A glutamate on one helix of the target, an ArsR family transcriptional regulator from Halobacteria, accepted several hydrogen bonds from a single loop of the starting antibody Fv. Nearby lay hydrophobic side chains and a patch of arginines and aspartates.

Target sequence: MSVTRRDVLEELERQSDASTGKRTSVESLADALAADERTVREQLDGLESCALADIDANGRVRITVTGEELLALDLDEMIVVDAEVTDRG

Starting Fv: VH: EVQLVESGGGLIQPGGSLRLSCAASGLTISSYVMSWVRQAPGKGLEWVSVIYILGTTHYADSVKGRFTISRDNSKNTLYLQMNSLRAEDTAVYYCARGDHRLESWGQGTLVTVSS VL: DIQMTQSPSSLSASVGDRVTITCQASQDIDSDLNWYQQKPGKAPKLLIYDATALQTGVPSRFSGSGSGTDFTFTISSLQPEDIATYYCQQSFNIPWTFGQGTRLEIK

The predicted pose of the binder on its target:
């Protein structure tokens, strides 16, 4: 089945850090998820719109602190990633 | 339009306490990462504290253990409780939206800590 | 903590001049640098993030460049309303530290 937004967020947490400059790429995420880069890019755009991922001017990505907070909670309470817990900008 | 209005500043003696408020309109405080940043008179900017959407907080080492960031979502207001104040805490205190990138700022409130 | 050093501390320039301010980080911060403008008596305003990206609504005469430890902020043609103090700020690691500021005046 297709890679979910949560699957991408979890892998992003494994490959990046909200508190330091450690970042990753679409390519690295897709490789780890055994997924198509286009699909991963679409999910990352969704995560960014919800303030759960930060995509820099060079296209590299990292998880945000809000993304880490969301993953630390029981996800039964958070079934919609773009709910009111997002930072819109 | 987004407006952030700080209040609660004033003159206080070392060791005293103050509570700063940041009332928001045009944005819902609970939906955004919010920070306090301060600026000593004639000096540069210093990030002080942040509260994240789901409640995680961080503090600059210079204020850790003395200051507490919080919010009251029913009043759409961000707070900074400042205890054990020192002369070096004298500054204009701004609230702002964001953490590493500070996008919307209030006008600031002056805290003067002096004997 | 990452130290940010701006140069110069102050400068004067004429309307229409090209103005350049530099910022140096005490360690490699990749492109994680922001620039803020603070007019007298006002709060700072974000102009540039990620070293080069213009914040929405910021005039195109403002630009940023650099990566690693050395960064440059440029005003291509100085306008009277650009009188301000300018700050760089690293966005690489908490705590997010600022440069000491550069005060810009019009001759």

That glutamate, E69, met heavy-chain CDR-H2, while light-chain aspartates paired with the target's R23 and R60. Numbering runs sequentially along each chain. All structures and binding changes described here were computed, not measured. Each variant was built on the best design so far, called the template.

## Variant 1: CDR-H2

The heavy-chain substitutions were I to V at position 53, L to P at 54 and G to D at 55. I53 had grazed the target, L54 had packed against its E69 and L70, and the backbones of L54 and G55 had hydrogen-bonded to E69.

Predicted affinity fell sharply, and no reliable pose emerged. Proline lacks an amide hydrogen and aspartate repels glutamate, so either may have disturbed E69 recognition.

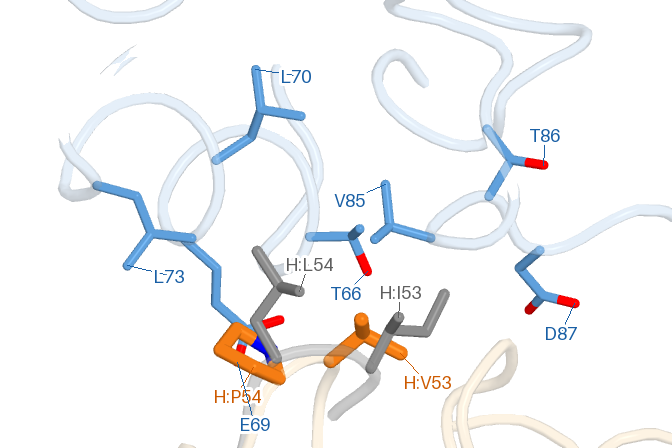
Heavy-chain I to V at 53 and L to P at 54, overlaid on the template's pose near E69 and L70, with old side chains gray, new ones orange and target residues blue. These views use one predicted model apiece and draw its polar contacts as dashes; the discussion ignores those that don't recur across predictions.

## Variant 2: CDR-H2 and CDR-L3

Heavy-chain Y to D at position 52 accompanied light-chain N to Y at 93. The tyrosine had rested on target V65, and the asparagine had touched T20 and hydrogen-bonded to G21.

The variant was predicted to bind far worse. Its placement was uncertain, though aspartate seemed a poor partner for valine.

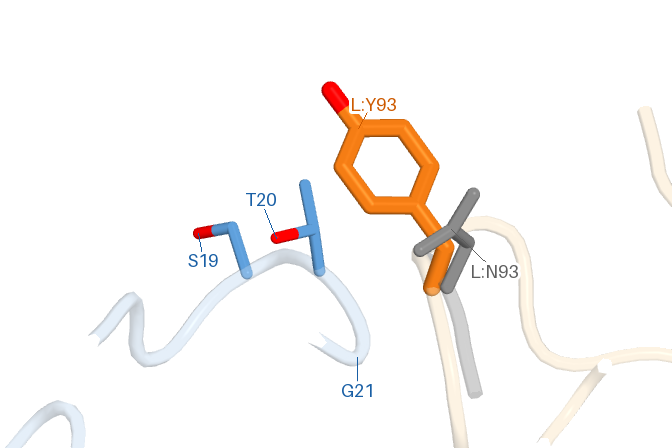
Light-chain N to Y at 93, overlaid near target T20 and G21.

## Variant 3: CDR-H2 and CDR-L1

Heavy-chain Y to V at position 52 altered the V65 contact, and light-chain D to R at 32 replaced the salt-bridge partner of target R23.

Next to the template, modelled binding was much weaker, with no dependable pose. The charge reversal probably set arginine against arginine.

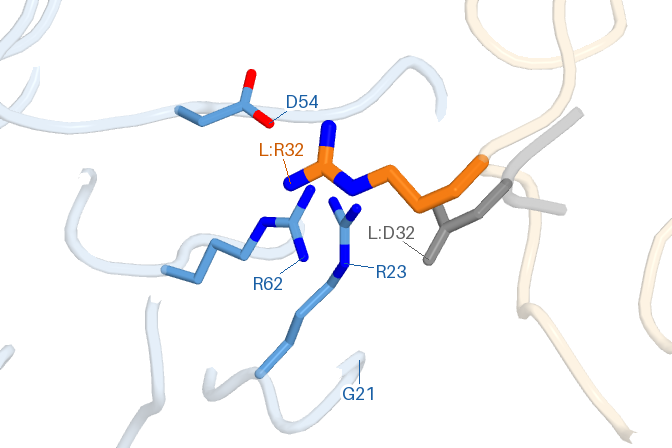
Light-chain D to R at 32, overlaid near target R23 and R62.

## Variant 4: CDR-H2 and CDR-L3

Heavy-chain G to S at position 55 came with light-chain N to D at 93. The old residues had hydrogen-bonded to target E69 and G21, respectively.

Put simply, the binder was expected to hold less tightly. The pose was unresolved, but the loop may have needed glycine's backbone freedom.

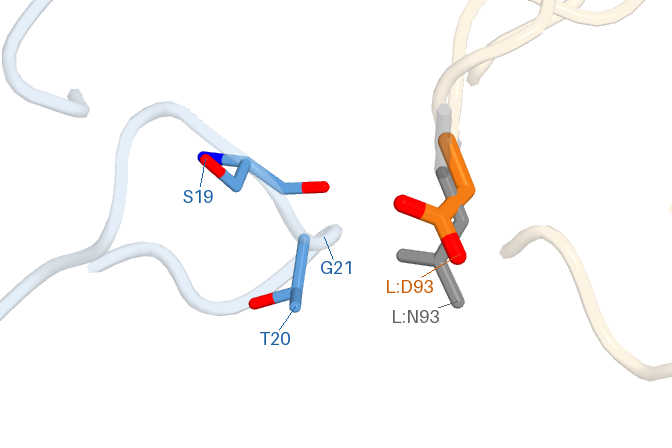
Light-chain N to D at 93 near target S19, T20 and G21.

## Variant 5: CDR-H2 and CDR-L3

Heavy-chain Y to V at position 52, I to N at 53 and L to G at 54 joined light-chain F to H at 92. The heavy-chain residues had lain along the target's V65–L70 stretch, and F92 against G21.

Computed affinity dropped steeply, leaving no credible pose. Losing so much hydrophobic surface was a plausible cause.

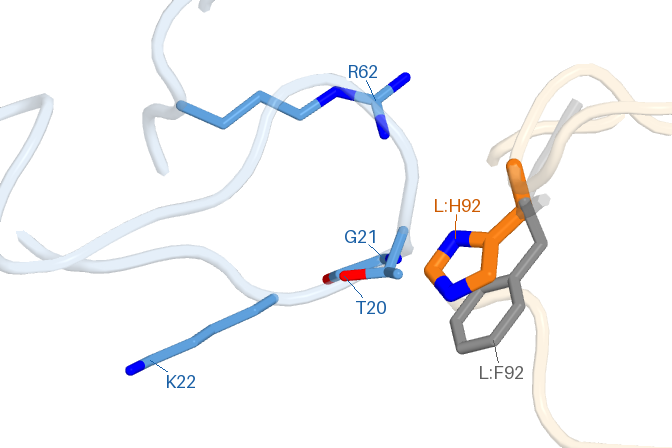
Light-chain F to H at 92, overlaid near target T20 and G21.

## Variant 6: CDR-H1, CDR-L1 and CDR-L3

Heavy-chain Y to N at position 32 was combined with light-chain S to I at 31, F to Y at 92 and N to D at 93. The old residues had touched target D87, N58 (faintly), G21 and T20/G21, respectively.

This variant was predicted to bind far better and became the template. In a shifted pose, light-chain I31 packed on target D56, Y92 hydrogen-bonded to the T20 backbone, and D30 gained a salt bridge to R23. Heavy-chain H100 bonded to R62, while the substitutions at 32 and 93 left little contact. Better seating of the light chain probably helped, although no substitution was isolated.

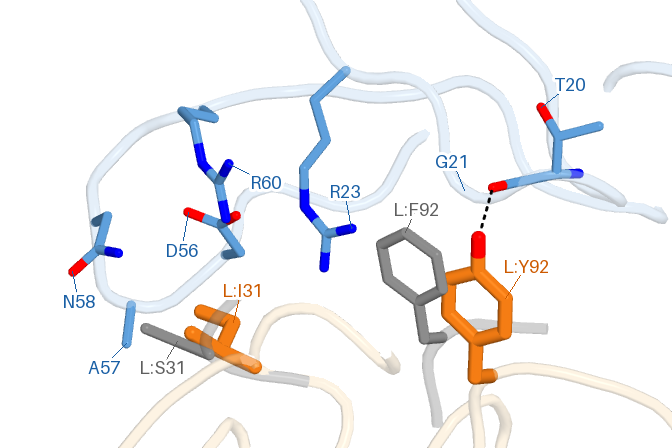
Light-chain F to Y at 92 and S to I at 31 near target T20 and D56.

## Variant 7: CDR-H2, CDR-H3 and CDR-L3

Heavy-chain T to K at position 56 and H to I at 100 accompanied light-chain W to K at 96. T56 had bonded to target E69, H100 had touched D54 and R62, and W96 had no steady partner.

Against the template, predicted binding was about equal. The pose shifted and the side-chain hydrogen bonds to E69 and R62 vanished, perhaps offset by a salt bridge from heavy-chain R101 to D54.

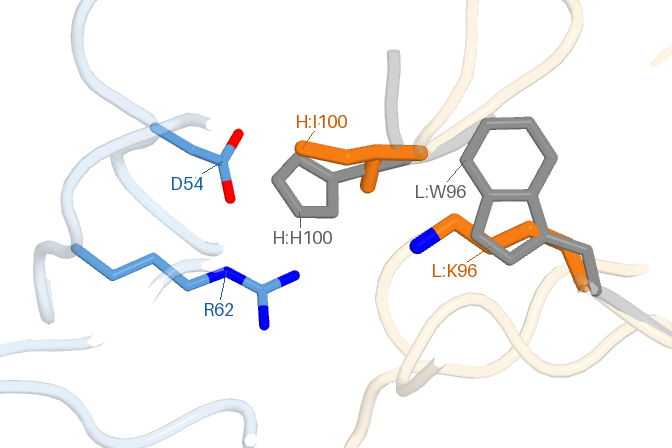
Heavy-chain H to I at 100 and light-chain W to K at 96 near target D54 and R62, with the template overlaid.

## Variant 8: CDR-L1 and CDR-L2

The light-chain substitutions were D to W at position 30 and A to L at 53. D30 had paired with target R23 and R60, and A53 had brushed A57.

The binder was expected to stick far less tightly. No trustworthy pose remained, possibly because a bulky, neutral ring had displaced the salt bridges.

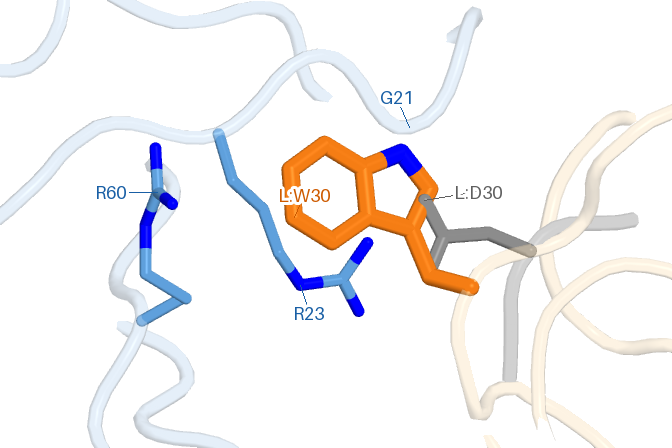
Light-chain D to W at 30 near target R23 and R60.

## Variant 9: CDR-H2 and CDR-L3

Heavy-chain T to K at position 56, at the E69 contact, was paired with light-chain S to G at 91, previously without steady contact.

Predicted affinity decreased. The G91 backbone bonded to target R62, but heavy-chain H100 lost D54 and R62, and L54 lost its bond to E69. These losses apparently outweighed the gain.

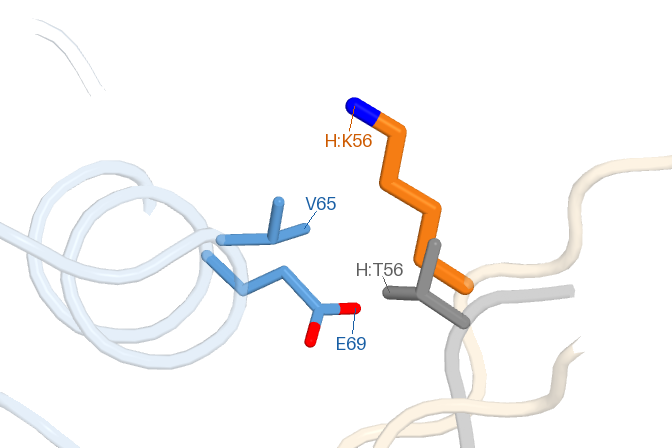
Heavy-chain T to K at 56 near target V65 and E69.

## Variant 10: CDR-H2, CDR-L1 and CDR-L3

Heavy-chain Y to W at position 52 and I to G at 53 joined light-chain I to F at 31 and Y to F at 92. The old residues had packed on target V65, T66, D56 and T20, respectively.

The variant was predicted to bind far worse and could not be placed reliably. Larger rings may have crowded the interface, and phenylalanine lacked tyrosine's hydrogen-bonding hydroxyl.

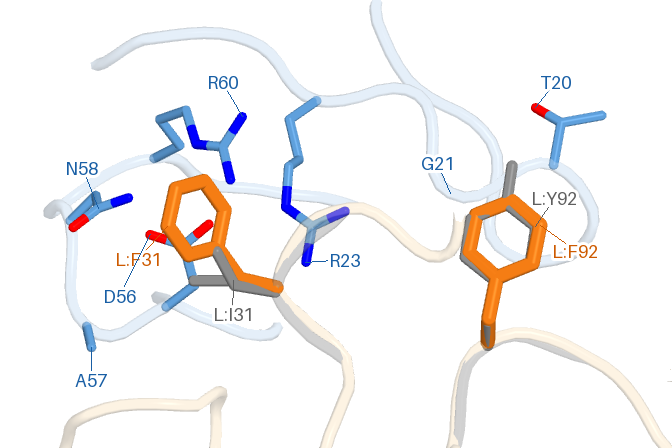
Light-chain Y to F at 92 and I to F at 31, overlaid near target T20 and D56.

## Variant 11: CDR-H3 and CDR-L3

Heavy-chain H to I at position 100, beside target D54 and R62, came with light-chain I to L at 94, which had no steady contact.

Compared with the template, modelled binding was weaker. Heavy-chain R101 again paired with D54, but I100 only skimmed the target, probably leaving the lost R62 bond uncompensated.

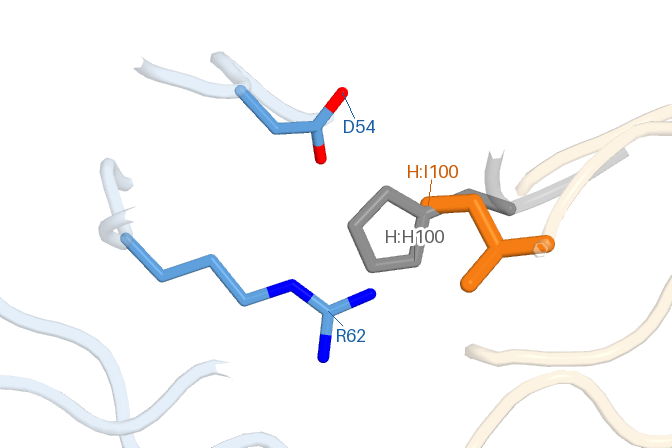
Heavy-chain H to I at 100 near target D54 and R62, with the template overlaid.

## Variant 12: CDR-H2, CDR-H3 and CDR-L3

Heavy-chain T to K at position 56 and H to I at 100 were combined with light-chain S to G at 91. Only the first two positions had held the target, at E69 and at D54 and R62.

Together they were predicted to tighten binding, giving a new template. The pose shifted: light-chain G91 bonded to R62, heavy-chain I100 packed against it, and R101 paired with D54, although light-chain D30 lost R23. Only the isoleucine distinguished this from variant 9, suggesting that it suited R62 once the light-chain backbone supplied the hydrogen bond.

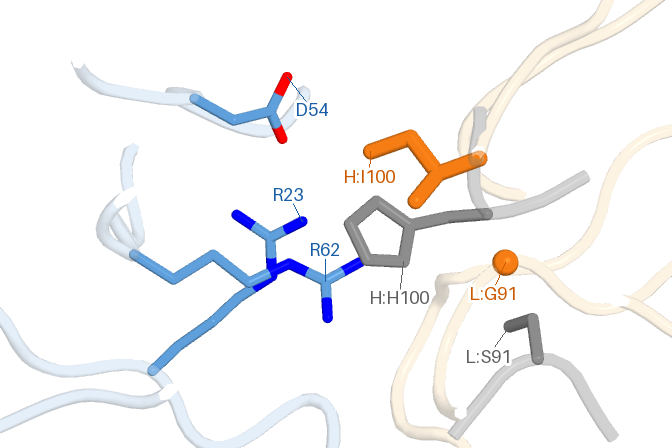
Heavy-chain H to I at 100 and light-chain S to G at 91 near target D54 and R62.

## Variant 13: CDR-H2, CDR-L2 and CDR-L3

Heavy-chain K to E at position 56 accompanied light-chain A to V at 53 and W to K at 96. Only K56 had steadily touched the target, at E69.

Computed affinity roughly matched the template's, which was kept. E56 retained the backbone bond to E69 despite their like charges and added packing on V65, suggesting that backbone mattered more than charge here.

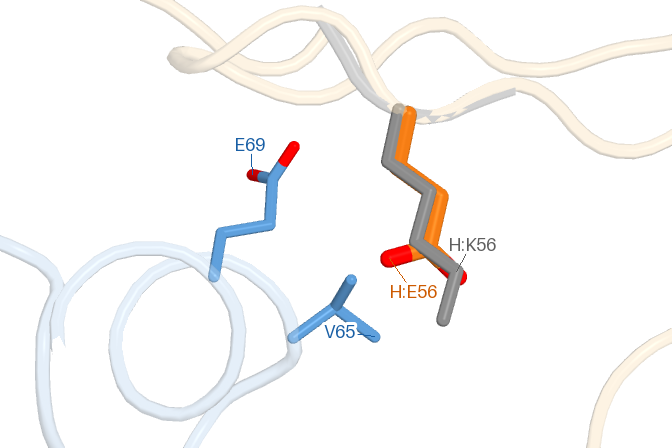
Heavy-chain K to E at 56 near target V65 and E69.

## Variant 14: CDR-H2, CDR-H3 and CDR-L1

Heavy-chain L to R at position 54 and R to L at 101 joined light-chain I to L at 31. The old residues had met target T66, E69 and L70; D54; and D56–N58, respectively.

The variant was predicted to bind much worse, without a convincing pose. Placing charge against a hydrophobic patch and removing a salt bridge were both likely costs.

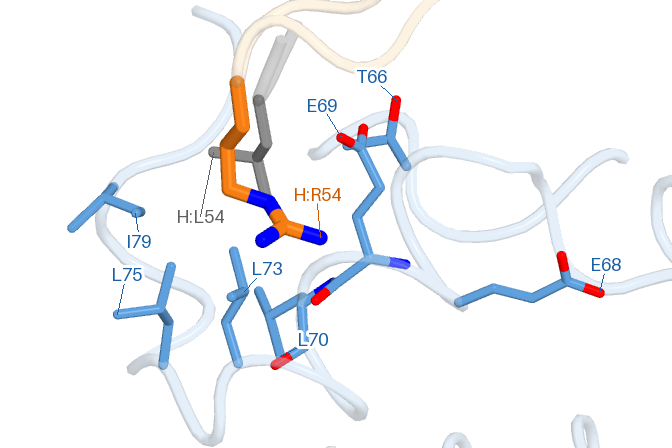
Heavy-chain L to R at 54, overlaid near target E69, L70 and I79.

## Variant 15: CDR-H3 and CDR-L3

Heavy-chain S to R at position 104 came with light-chain P to H at 95. Neither old residue had steadily touched the target.

Next to the template, predicted binding was better, and both substitutions were kept. Neither made a lasting contact, but heavy-chain I100 gained packing on target D54 and light-chain I94 on S19. The effect was presumably indirect.

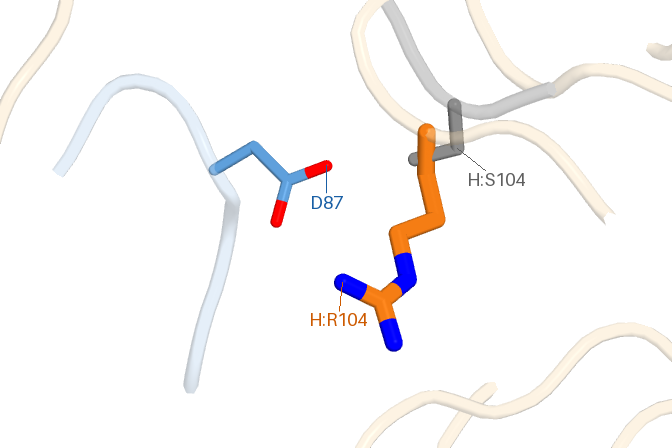
Heavy-chain S to R at 104, shown with target D87.

## Variant 16: CDR-L3

The light-chain substitutions were G to L at position 91 and D to T at 93. G91 had bonded to target R62, and D93 had grazed S19.

The binder was expected to grip less tightly. Both contacts survived, but heavy-chain I100 left R62 and light-chain Y92 lost its T20 bond, perhaps displaced by leucine's bulk.

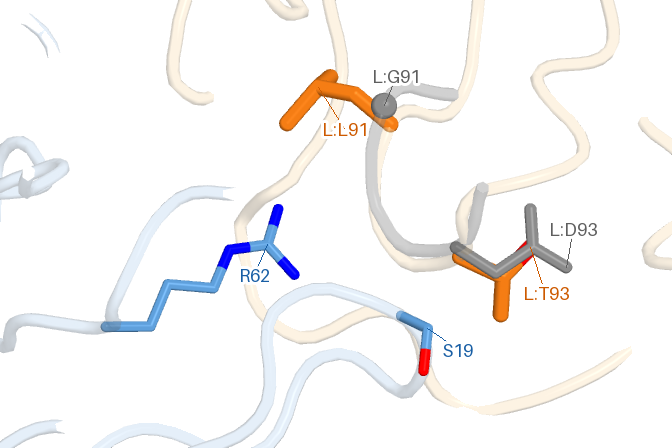
Light-chain G to L at 91 and D to T at 93 near target R62 and S19.

## Variant 17: CDR-H1 and CDR-H2

The heavy-chain substitutions were S to Q at position 31 and Y to T at 52. S31 had brushed target V80 and V81, and Y52 had packed on V65.

Predicted affinity decreased greatly. Q31 grazed V85, while T52 still touched V65 and even bonded to E69. These contacts did not explain the loss, though tyrosine's ring may have supported the loop.

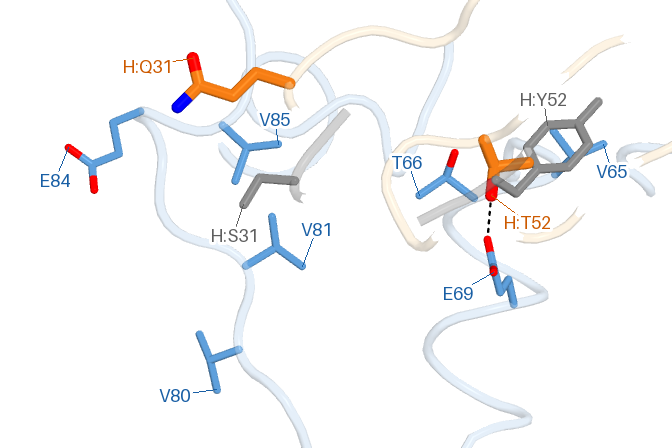
Heavy-chain Y to T at 52 and S to Q at 31 near target V65, E69 and V85.

## Variant 18: CDR-H1, CDR-H2, CDR-H3 and CDR-L2

Heavy-chain V to K at position 33, L to F at 54 and R to M at 97 joined light-chain T to D at 56. L54 had nestled among target T66, E69, L70, L75 and I79, while the others made glancing contacts.

The variant was predicted to bind worse. F54 reached L73 but lost L75, I79 and the backbone bond to E69, suggesting a poorer fit. The other new residues had no steady contacts.

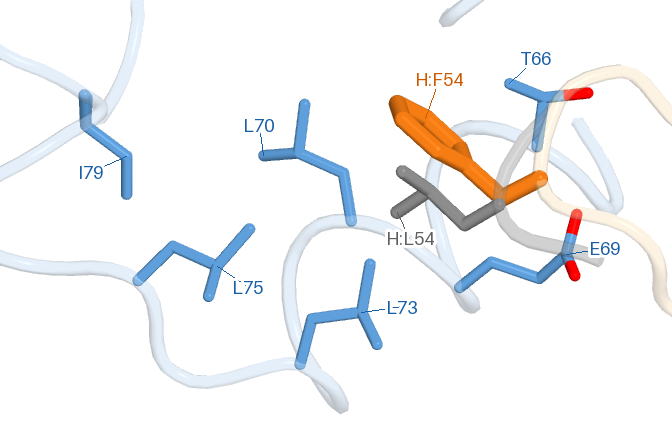
Heavy-chain L to F at 54 near target E69, L70, L73 and I79.

## The resulting design

Variant 15 was the best overall, predicted to bind far better than the starting Fv, with a confidently modelled interface. It carried the substitutions of variants 6, 12 and 15.

Final Fv: VH: EVQLVESGGGLIQPGGSLRLSCAASGLTISSNVMSWVRQAPGKGLEWVSVIYILGKTHYADSVKGRFTISRDNSKNTLYLQMNSLRAEDTAVYYCARGDIRLERWGQGTLVTVSS VL: DIQMTQSPSSLSASVGDRVTITCQASQDIDIDLNWYQQKPGKAPKLLIYDATALQTGVPSRFSGSGSGTDFTFTISSLQPEDIATYYCQQGYDIHWTFGQGTRLEIK

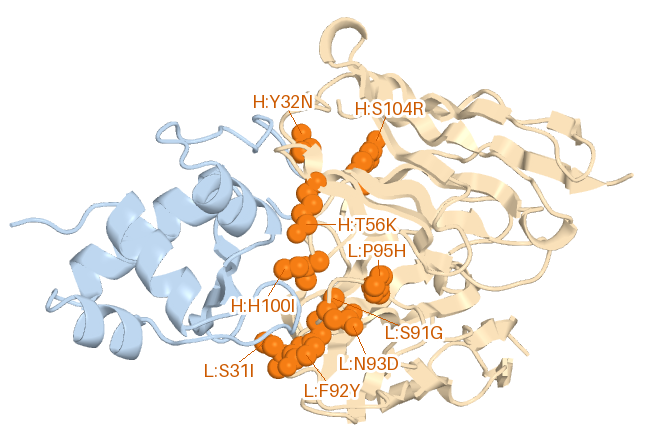
The final complex, with the target pale blue, the binder pale orange and side chains that differ from the start as orange spheres.

The predictions favored heavy-chain backbone hydrogen bonds from positions 54–56 to target E69, with glycine at 55 and latitude at 56. Around them, they favored Y52 against V65 and aliphatic I53 and L54 on the patch around T66, L70 and I79.

At the charged patch, they favored light-chain D32 between target R23 and R62, and heavy-chain R101 opposite D54. R62 was best served by compact light-chain G91 together with hydrophobic heavy-chain I100. Light-chain Y92 supplied a ring and hydrogen bonds at T20 and G21, and I31 packed on D56.

Changes to avoid, each seen only in combination, included replacing heavy-chain 52–55, losing the light-chain acids at 30 or 32, and adding bulk at light-chain 91.